Designing a minibinder against the tail terminator

The target is the tail terminator, with this sequence: MTEPLDDEEPETPEPPEPEILNEGPADAETFVVKWLGEVYRAANTRRPGDPLPFLLIQQVAGKENLDESTADPVVQVDILCDKVDGEDAARDIKDRVHRRMLLLGRYLEMDGTLDWMKVFESPRRLEYTNDKVIRYTARYQFGQTYEQIA

The starting minibinder had this sequence: SDYEYDPKNELFYRFIKRRLKELAKYDPKAAKALEKAMEKAKKDHDEEKFKQIARLIRLALEKAKKEAEAAQ

Predicted starting complex, target first:
Amino acid sequence: MTEPLDDEEPETPEPPEPEILNEGPADAETFVVKWLGEVYRAANTRRPGDPLPFLLIQQVAGKENLDESTADPVVQVDILCDKVDGEDAARDIKDRVHRRMLLLGRYLEMDGTLDWMKVFESPRRLEYTNDKVIRYTARYQFGQTYEQIA
Amino acid sequence: SDYEYDPKNELFYRFIKRRLKELAKYDPKAAKALEKAMEKAKKDHDEEKFKQIARLIRLALEKAKKEAEAAQ
Repeated sequence: MTEPLDDEEPETPEPPEPEILNEGPADAETFVVKWLGEVYRAANTRRPGDPLPFLLIQQVAGKENLDESTADPVVQVDILCDKVDGEDAARDIKDRVHRRMLLLGRYLEMDGTLDWMKVFESPRRLEYTNDKVIRYTARYQFGQTYEQIA
Repeated sequence: SDYEYDPKNELFYRFIKRRLKELAKYDPKAAKALEKAMEKAKKDHDEEKFKQIARLIRLALEKAKKEAEAAQ
């Protein structure tokens, strides 16, 4: 009886509970910014002086299901074009952006975190507060499973 | 608000079809079962089930690839 009894039921201690949930969905805005940024200037914020054409990427909706550890974000792409360049140029840019999004099915091995994707709203013309800018807006929805966050 | 078949959702179906084809190379039994479940969800117009099965397809493929890499 010279050794302290140190043996307890299970030998592996459980980690402490985190203060913040240590899993979550990947950033869908960043994913789309990176994907579209290869063909046009894209970001999730447009700063004064950012040149046109510009792709403004914003998550605008989506539900999360904690029981399933899933999220289904809706990402809006605003395609902003200079009216000086004309209506035909804006239409061409909008079509190229949409075709770039449709191409995701061929390159998803670059990012295998998506469970599914769909076109939520095809590109459509929408009025913009600056009447010298032509705007098309489109929406795409993604299904994601949560990932561990270090 | 209602999910409807839309030919513009081709990316969605191509996406799933490609993963099913790839999964079949690793686990043909799982690929067949998931394809049947996907077709039933389409017939039933059950979008939520369709999305769930698409998730299962990705997870099954990821698992199959990891197991194949570990066996090499």

All structures and binding outcomes described here were predicted by computation, and none was measured in an experiment.

The first candidate, Lys8Glu/Glu10Gln/Phe50Met, was a far better predicted binder than the start and became the best design so far. None of the replaced residues had held a steady contact. Afterwards, Glu8 in the binder's opening loop only grazed target Lys118 and Val119, while Gln10 in helix 1 and Met50 in helix 3 remained unengaged. Nearby, binder Asn9 and Leu11 gained contacts with target Lys118. The benefit may have been indirect, and no single change can be credited.

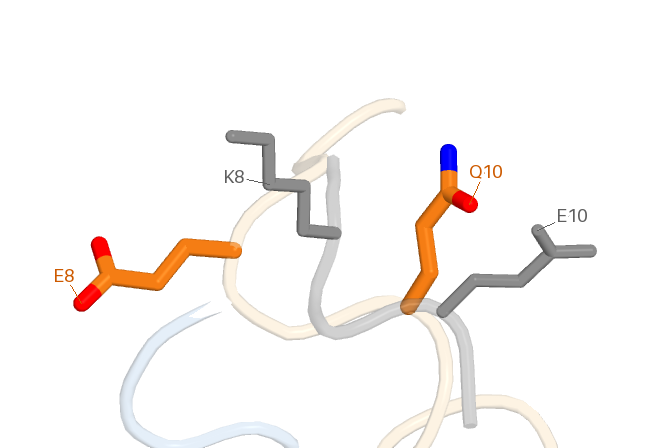
Lys8Glu/Glu10Gln is shown with the old binder laid onto the new pose, old side chains gray and new ones orange; target residues, blue in close-ups, are too distant to appear here. Each close-up shows one of several predicted models, with close polar atoms joined by dashes; a bond that most other predictions lack is treated as absent in the text.

Arg18Lys/Ala54Ile was predicted to bind worse than that new best design. In helix 1, Arg18 had formed a salt bridge with target Glu109, whereas lysine found no lasting partner. In helix 3, Ala54 had rested against target Trp116, but isoleucine met target Asp115 instead, and the binder shifted. The branched side chain may have been too bulky for alanine's place.

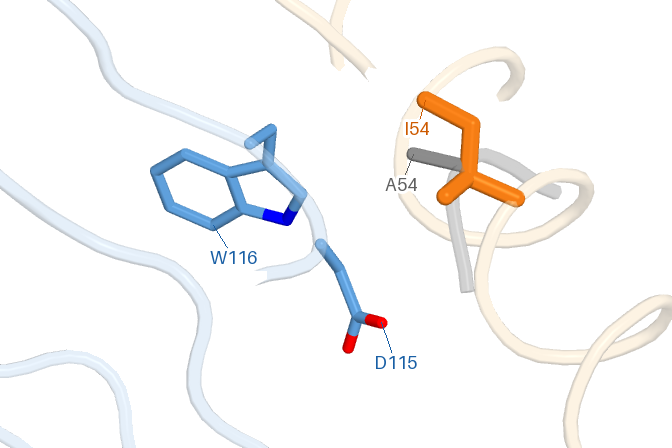
Ala54Ile is shown with target Asp115 and Trp116.

The calculation disfavored Phe15Tyr/Arg18Lys. Phe15, in helix 1, had lain against target Gly105, Leu108, Glu109, Trp116 and Met117. Tyrosine lost the Leu108 and Glu109 contacts, perhaps because its hydroxyl needed extra room. Binder Lys18 gave up the salt bridge and hydrogen-bonded to the backbone of target Arg106.

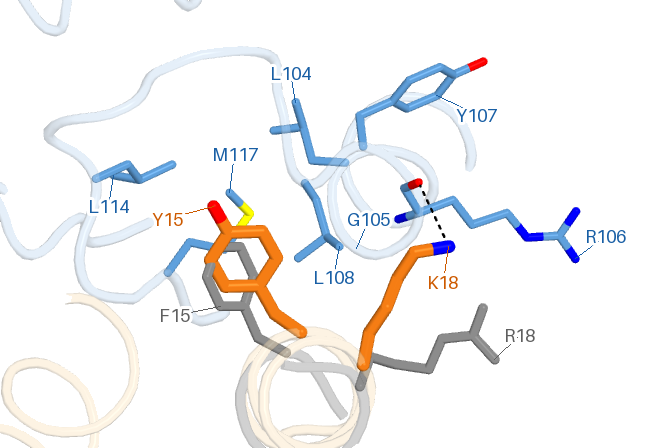
Phe15Tyr/Arg18Lys is shown with target residues including Gly105, Arg106, Leu108 and Met117.

Leu11Trp/Arg19Val was a far poorer predicted binder. In helix 1, Leu11 had packed against target Met117, Lys118 and Val119, while Arg19 had hydrogen-bonded to the target backbone at Leu108, Glu109, Leu114 and Asp115. Valine's side chain cannot donate such bonds, and tryptophan may have crowded leucine's site. The candidate could not be placed reliably, so its own contacts are unknown.

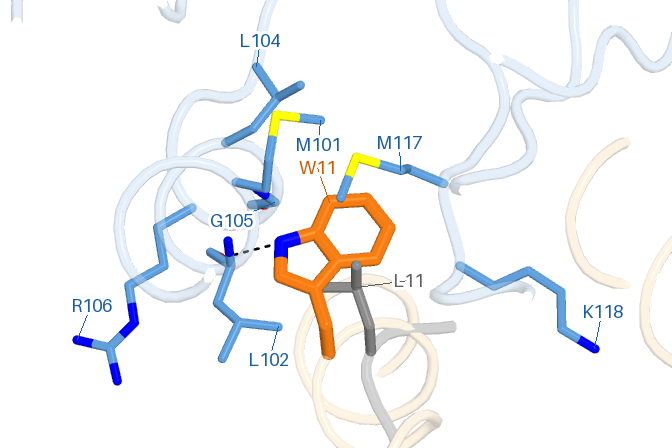
Leu11Trp is shown with target residues including Leu102, Leu104, Met117 and Lys118.

Leu11Glu/Arg58Glu was expected to be a much weaker binder. Arg58, in helix 3, had made a salt bridge with target Asp115 and a hydrogen bond to target Thr145. No trustworthy arrangement emerged, but glutamate there would plausibly repel the aspartate, while Glu11 would put a charge where a hydrophobic side chain had packed.

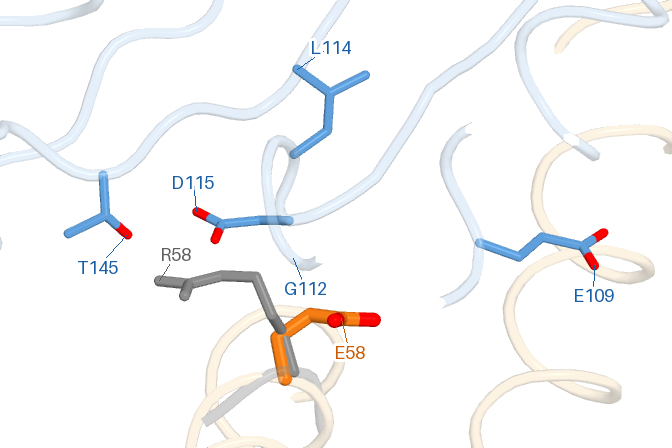
Arg58Glu is laid onto the earlier pose, near target Gly112, Asp115 and Thr145.

Arg18His/Arg19Tyr/Lys65Trp was strongly disfavored by the calculation, and its position on the target was uncertain. It removed both arginines that had engaged the target loop around Glu109, along with a hydrogen bond from Lys65, in helix 3, to the backbone of target Met110. Rigid rings probably could not reproduce the reach of these flexible, charged donors.

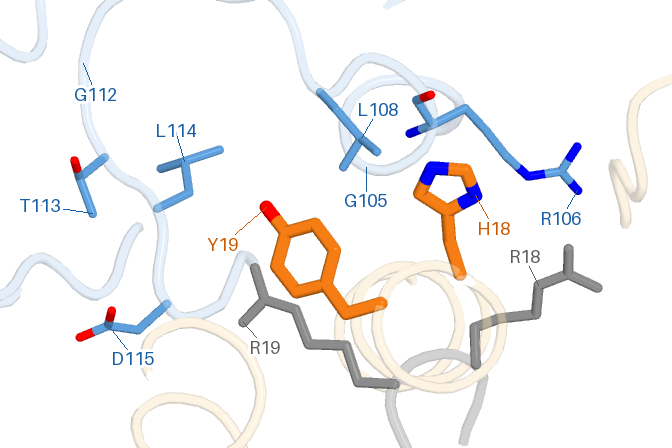
Arg18His/Arg19Tyr is shown with target residues including Arg106, Leu108, Leu114 and Asp115.

Arg19Asn/Glu22Trp/Lys51Val was predicted to bind far worse, with no dependable placement. Glu22, in helix 1, had touched target Met110, and Lys51, in helix 3, had paired with target Asp72 while lying along Trp116. Asparagine can donate hydrogen bonds but was perhaps too short to replace Arg19, and valine cannot make a salt bridge.

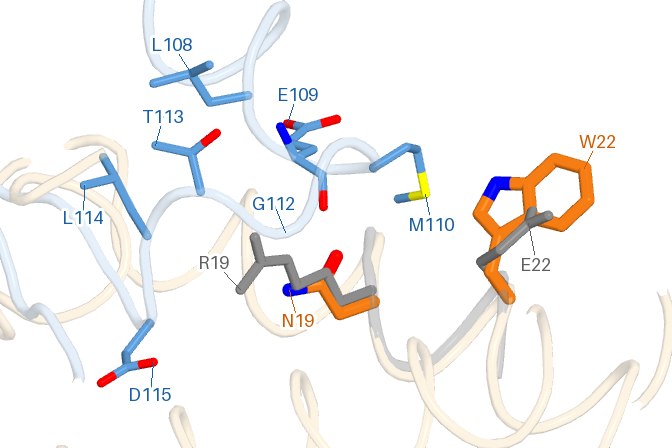
Arg19Asn/Glu22Trp is laid onto the earlier pose, near target Leu108, Glu109, Met110 and Asp115.

Arg55Asn/Leu61Phe, both in helix 3, gave a much poorer predicted binder. Arg55 had formed a salt bridge with target Glu68, leaned on Thr70 and Asp115, and hydrogen-bonded to Thr145, whereas binder Leu61 had only brushed target Met110. Losing the arginine's network is a likely cause, although the complex was too uncertain to rule out crowding by phenylalanine.

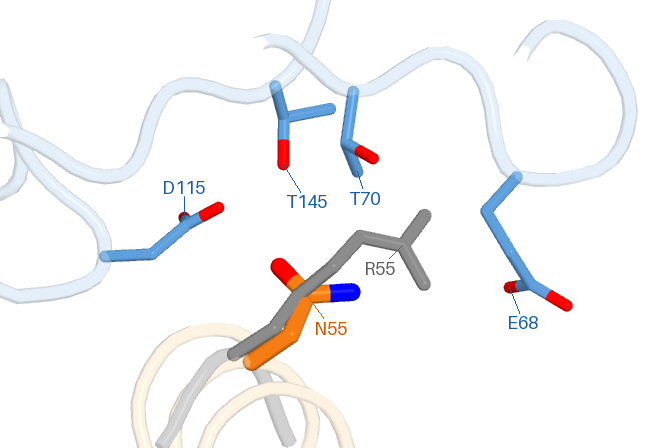
Arg55Asn is laid onto the earlier pose, near target Glu68, Thr70, Asp115 and Thr145.

Arg14Asn/Arg55His was expected to be a weaker binder. Arg14, in helix 1, had sat in mixed surroundings, paired with target Glu109 but close to the positive target Arg106. Asparagine settled against target Gly105 instead. Binder His55 hydrogen-bonded to target Asp115 and Thr145 but lost Glu68 and Thr70, suggesting that it did only part of arginine's job.

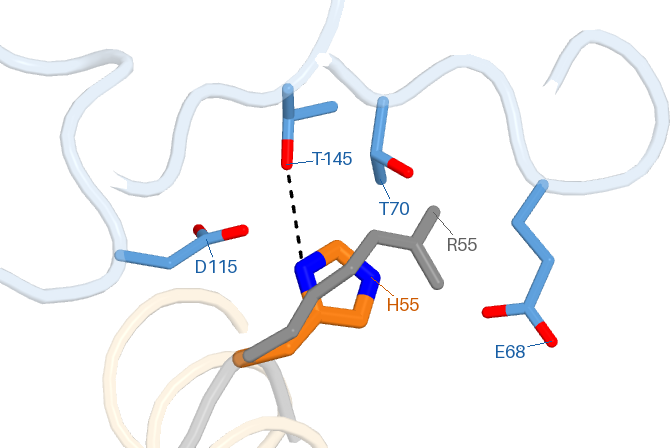
Arg55His is shown with target Glu68, Thr70, Asp115 and Thr145.

The calculation heavily disfavored Arg19Gln/Ala54Asn and found no convincing way to seat it. Glutamine lacks the charged guanidinium group with which Arg19 had engaged the target backbone, and asparagine would put a larger, polar group against target Trp116. Either change could have been responsible.

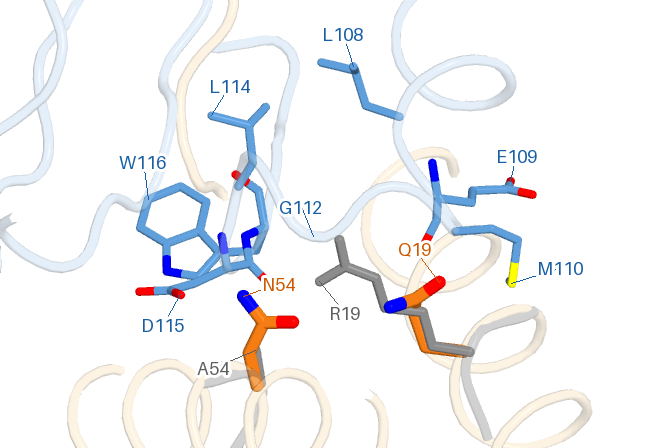
Arg19Gln/Ala54Asn is laid onto the earlier pose, near target Glu109, Leu114, Asp115 and Trp116.

Arg14Asp/Ala54Asn was a far poorer predicted binder. Asp14 formed a salt bridge with target Arg106, and Asn54 touched target Asp115 as well as Trp116. However, the backbone hydrogen bond between binder Phe12 and target Met117 disappeared. A larger residue at position 54 may have prevented a close fit, a cost that an attractive new charge pair need not repay.

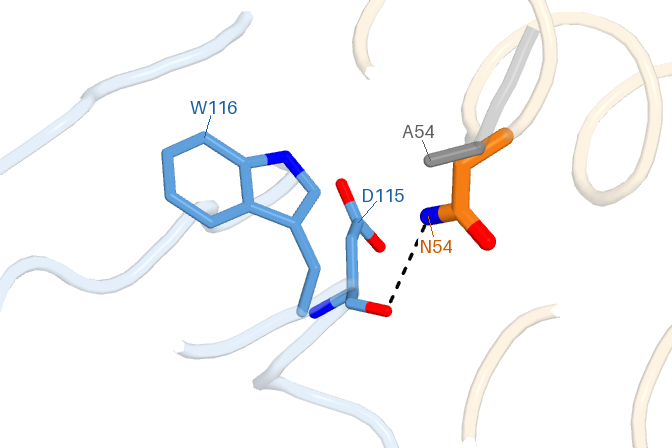
Ala54Asn is shown with target Asp115 and Trp116.

Arg14Val/Arg18Lys was predicted to bind much worse. Both arginines had formed salt bridges with target Glu109. Val14 made no persistent contact, Lys18 merely lay against target Met110, and binder Phe15 also let go of Glu109. The new contacts apparently offered too little in exchange.

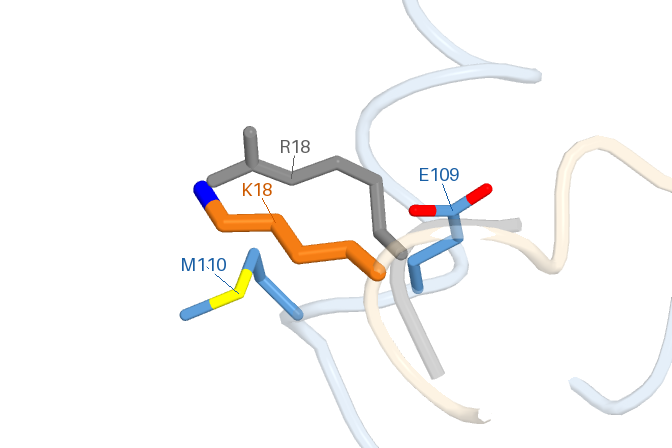
Arg18Lys is shown with target Glu109 and Met110, the old binder laid onto the new pose.

Arg14Leu/Arg55Glu was strongly disfavored by the calculation, which left its placement unresolved. Leucine could not keep the salt bridge from position 14 to target Glu109. Binder Glu55 would face the acidic target residues Glu68 and Asp115, probably turning attraction into repulsion.

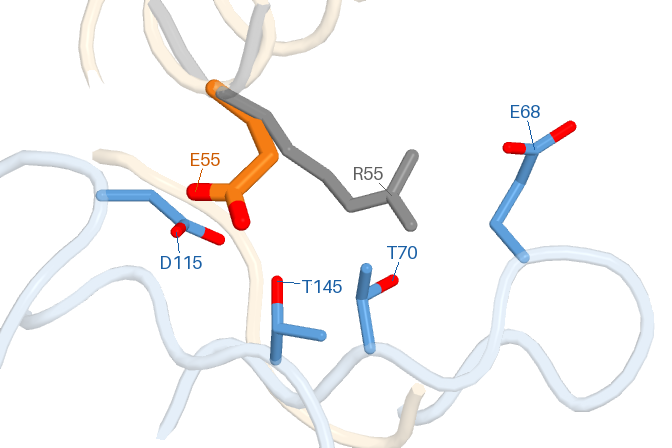
Arg55Glu is laid onto the earlier pose, near target Glu68, Thr70, Asp115 and Thr145.

Arg14Glu/Ile53Val was predicted to bind better, and both changes joined those of the first candidate in the best design so far. Glu14 rested on target Gly105, giving up the Glu109 salt bridge but removing a positive charge beside target Arg106. Binder Leu11 gained contact with target Leu104, and binder Phe15 with target Leu114. Position 53, in helix 3, had no steady contact before or after. Relief of repulsion may have helped, but earlier candidates that removed Arg14 had fared worse with other accompanying changes, so the credit cannot be assigned.

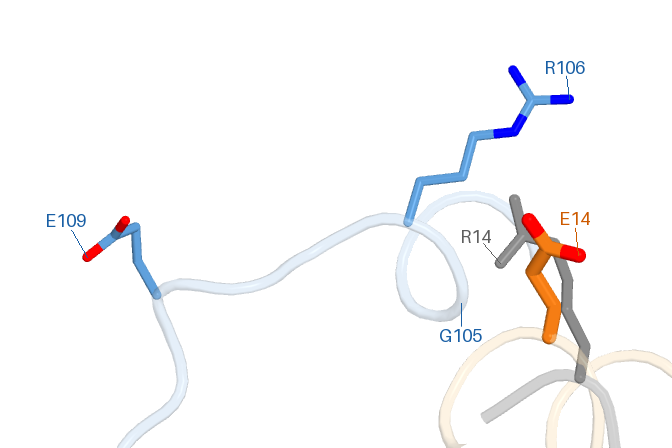
Arg14Glu is shown with target Gly105, Arg106 and Glu109.

The calculation favored Ile16Thr/Arg18Ser over that design, and both changes were carried forward. Arg18 had by then been lying against target Arg106, like charge beside like charge. The small, neutral serine instead hydrogen-bonded to the backbone of target Gly105, plausibly a better match. In the same helix, Thr16 lost isoleucine's faint contact with target Asp115, and its contribution was not isolated. Binder Arg58 and Lys65 also gained contacts with target Met110 and Leu108, respectively.

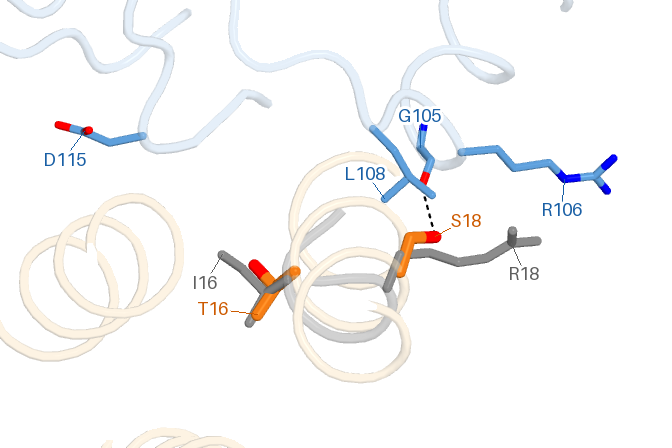
Ile16Thr/Arg18Ser is shown with target Gly105, Arg106, Leu108 and Asp115.

Glu22Lys/Glu62Ala was expected to be a far weaker binder than the updated best design. Glu22 had packed against target Leu108, and Glu62, in helix 3, had skimmed target Met110. Neither replacement held a contact, and the recent gains of binder Arg58 and Lys65 vanished. These modest losses do not fully explain so large an effect.

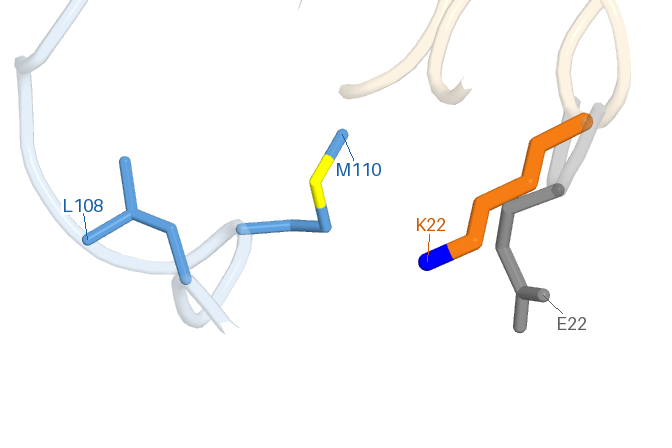
Glu22Lys is shown with target Leu108 and Met110.

Glu8Lys/Leu11Asn/Glu14Val was a much poorer predicted binder. Leu11 had nestled among target Leu102, Leu104, Met117 and Lys118. The polar Asn11 left that site and made a backbone hydrogen bond with target Val119, previously the partner of binder Glu8. Lys8 had no stable contact, and Val14 moved off target Gly105. The binder had shifted, possibly for want of its hydrophobic anchor.

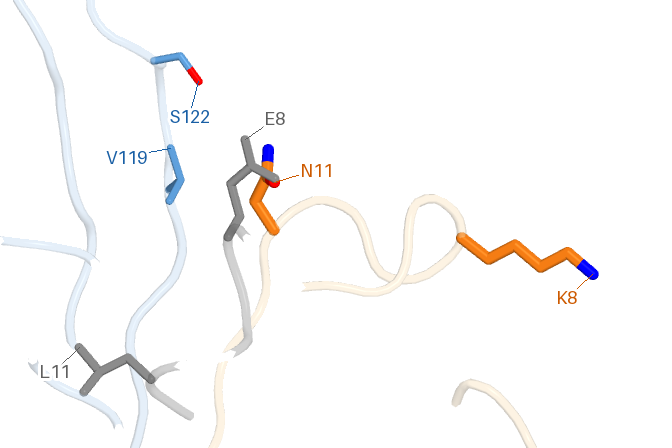
Glu8Lys/Leu11Asn is shown with target Val119 and Ser122, the old binder laid onto the new pose.

Phe15Leu/Ser18Lys/Glu62Arg was predicted to bind far worse. Phe15 had contacted target Tyr107, Trp116 and Met117, whereas leucine reached only Leu108. Lys18 bonded to the backbone of target Arg106 rather than Gly105, and Arg62 gained a salt bridge with target Glu147. Lost aromatic packing, together with the lost hydrogen bonds of binder Arg55, may have outweighed that gain.

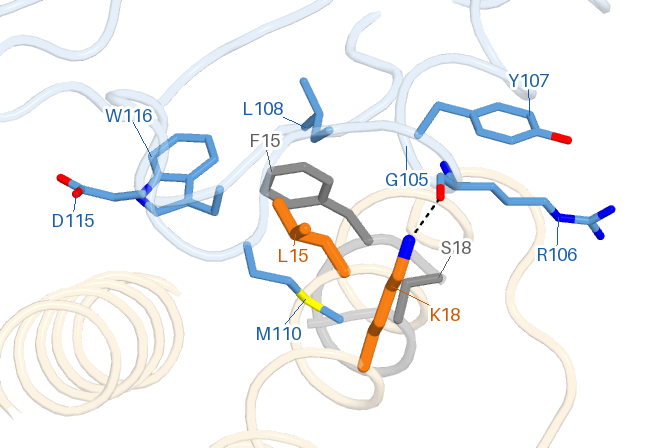
Phe15Leu/Ser18Lys is shown with target residues including Arg106, Tyr107, Leu108 and Trp116.

Phe15Trp/Glu22Arg was heavily disfavored by the calculation. Tryptophan spread over a broader patch than phenylalanine and hydrogen-bonded to the backbone of target Gly105, while position 22 traded packing on target Leu108 for a salt bridge with Glu109. Yet binder Leu11 lost target Leu104, and binder Glu14 and Ser18 lost Gly105. The larger ring seems to have gained contacts at its neighbors' expense, though Arg22 may share the blame.

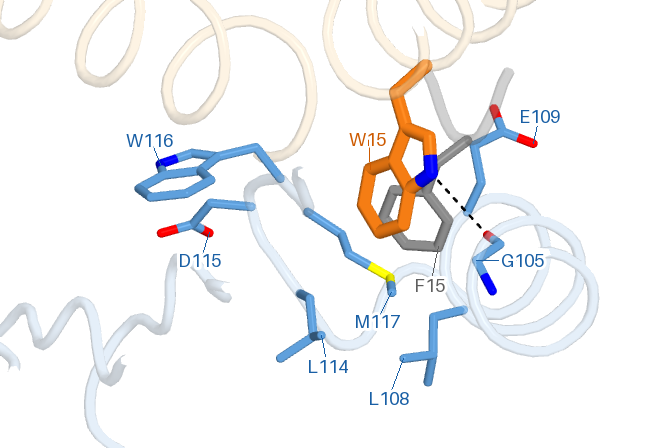
Phe15Trp is shown with target residues including Gly105, Leu108, Trp116 and Met117.

The best design overall came from the Ile16Thr/Arg18Ser candidate and was predicted to bind far better than the start, with a confidently modelled interface. It carried Lys8Glu/Glu10Gln/Arg14Glu/Ile16Thr/Arg18Ser/Phe50Met/Ile53Val.

Its sequence was: SDYEYDPENQLFYEFTKSRLKELAKYDPKAAKALEKAMEKAKKDHDEEKMKQVARLIRLALEKAKKEAEAAQ

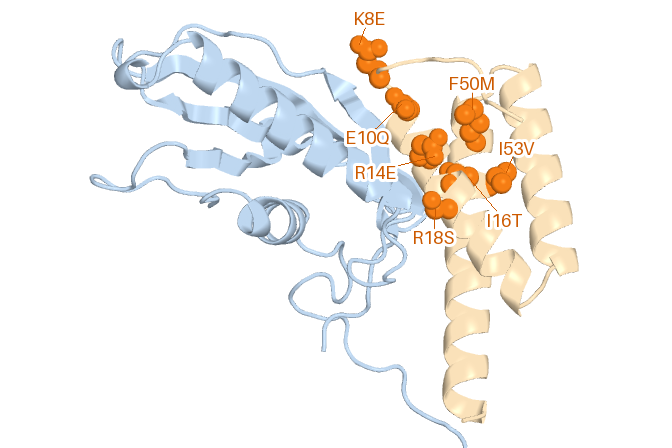
The whole final complex is shown with the target pale blue, the binder pale orange and side chains that differ from the start as orange spheres.

The predictions favored a hydrophobic center on binder helix 1, with Leu11, Phe12 and Phe15 covering the target strand from Trp116 to Lys118, and Leu11 reaching target Leu102 and Leu104. Backbone hydrogen bonds joined binder Glu8 and Phe12 to target Val119 and Met117. From helix 3, Lys51 and the small Ala54 lay against target Trp116.

Around that center, they favored long, positive hydrogen-bond donors: binder Arg19 for the target backbone at Leu114, and binder Arg55 and Arg58 for the patch of target Glu68, Asp115 and Thr145. Near target Gly105 and Arg106, the preferred combination was instead an acidic Glu14 and a small, polar Ser18, with binder Glu22 and Lys65 holding target Leu108.

The predictions argued against replacing the arginines at binder positions 19, 55 and 58, putting polar or oversized residues at 11, exchanging Phe15, enlarging Ala54, or placing lysine at 18 or a positive charge at 22. Because every candidate combined changes, these are inferences from recurring patterns rather than isolated effects.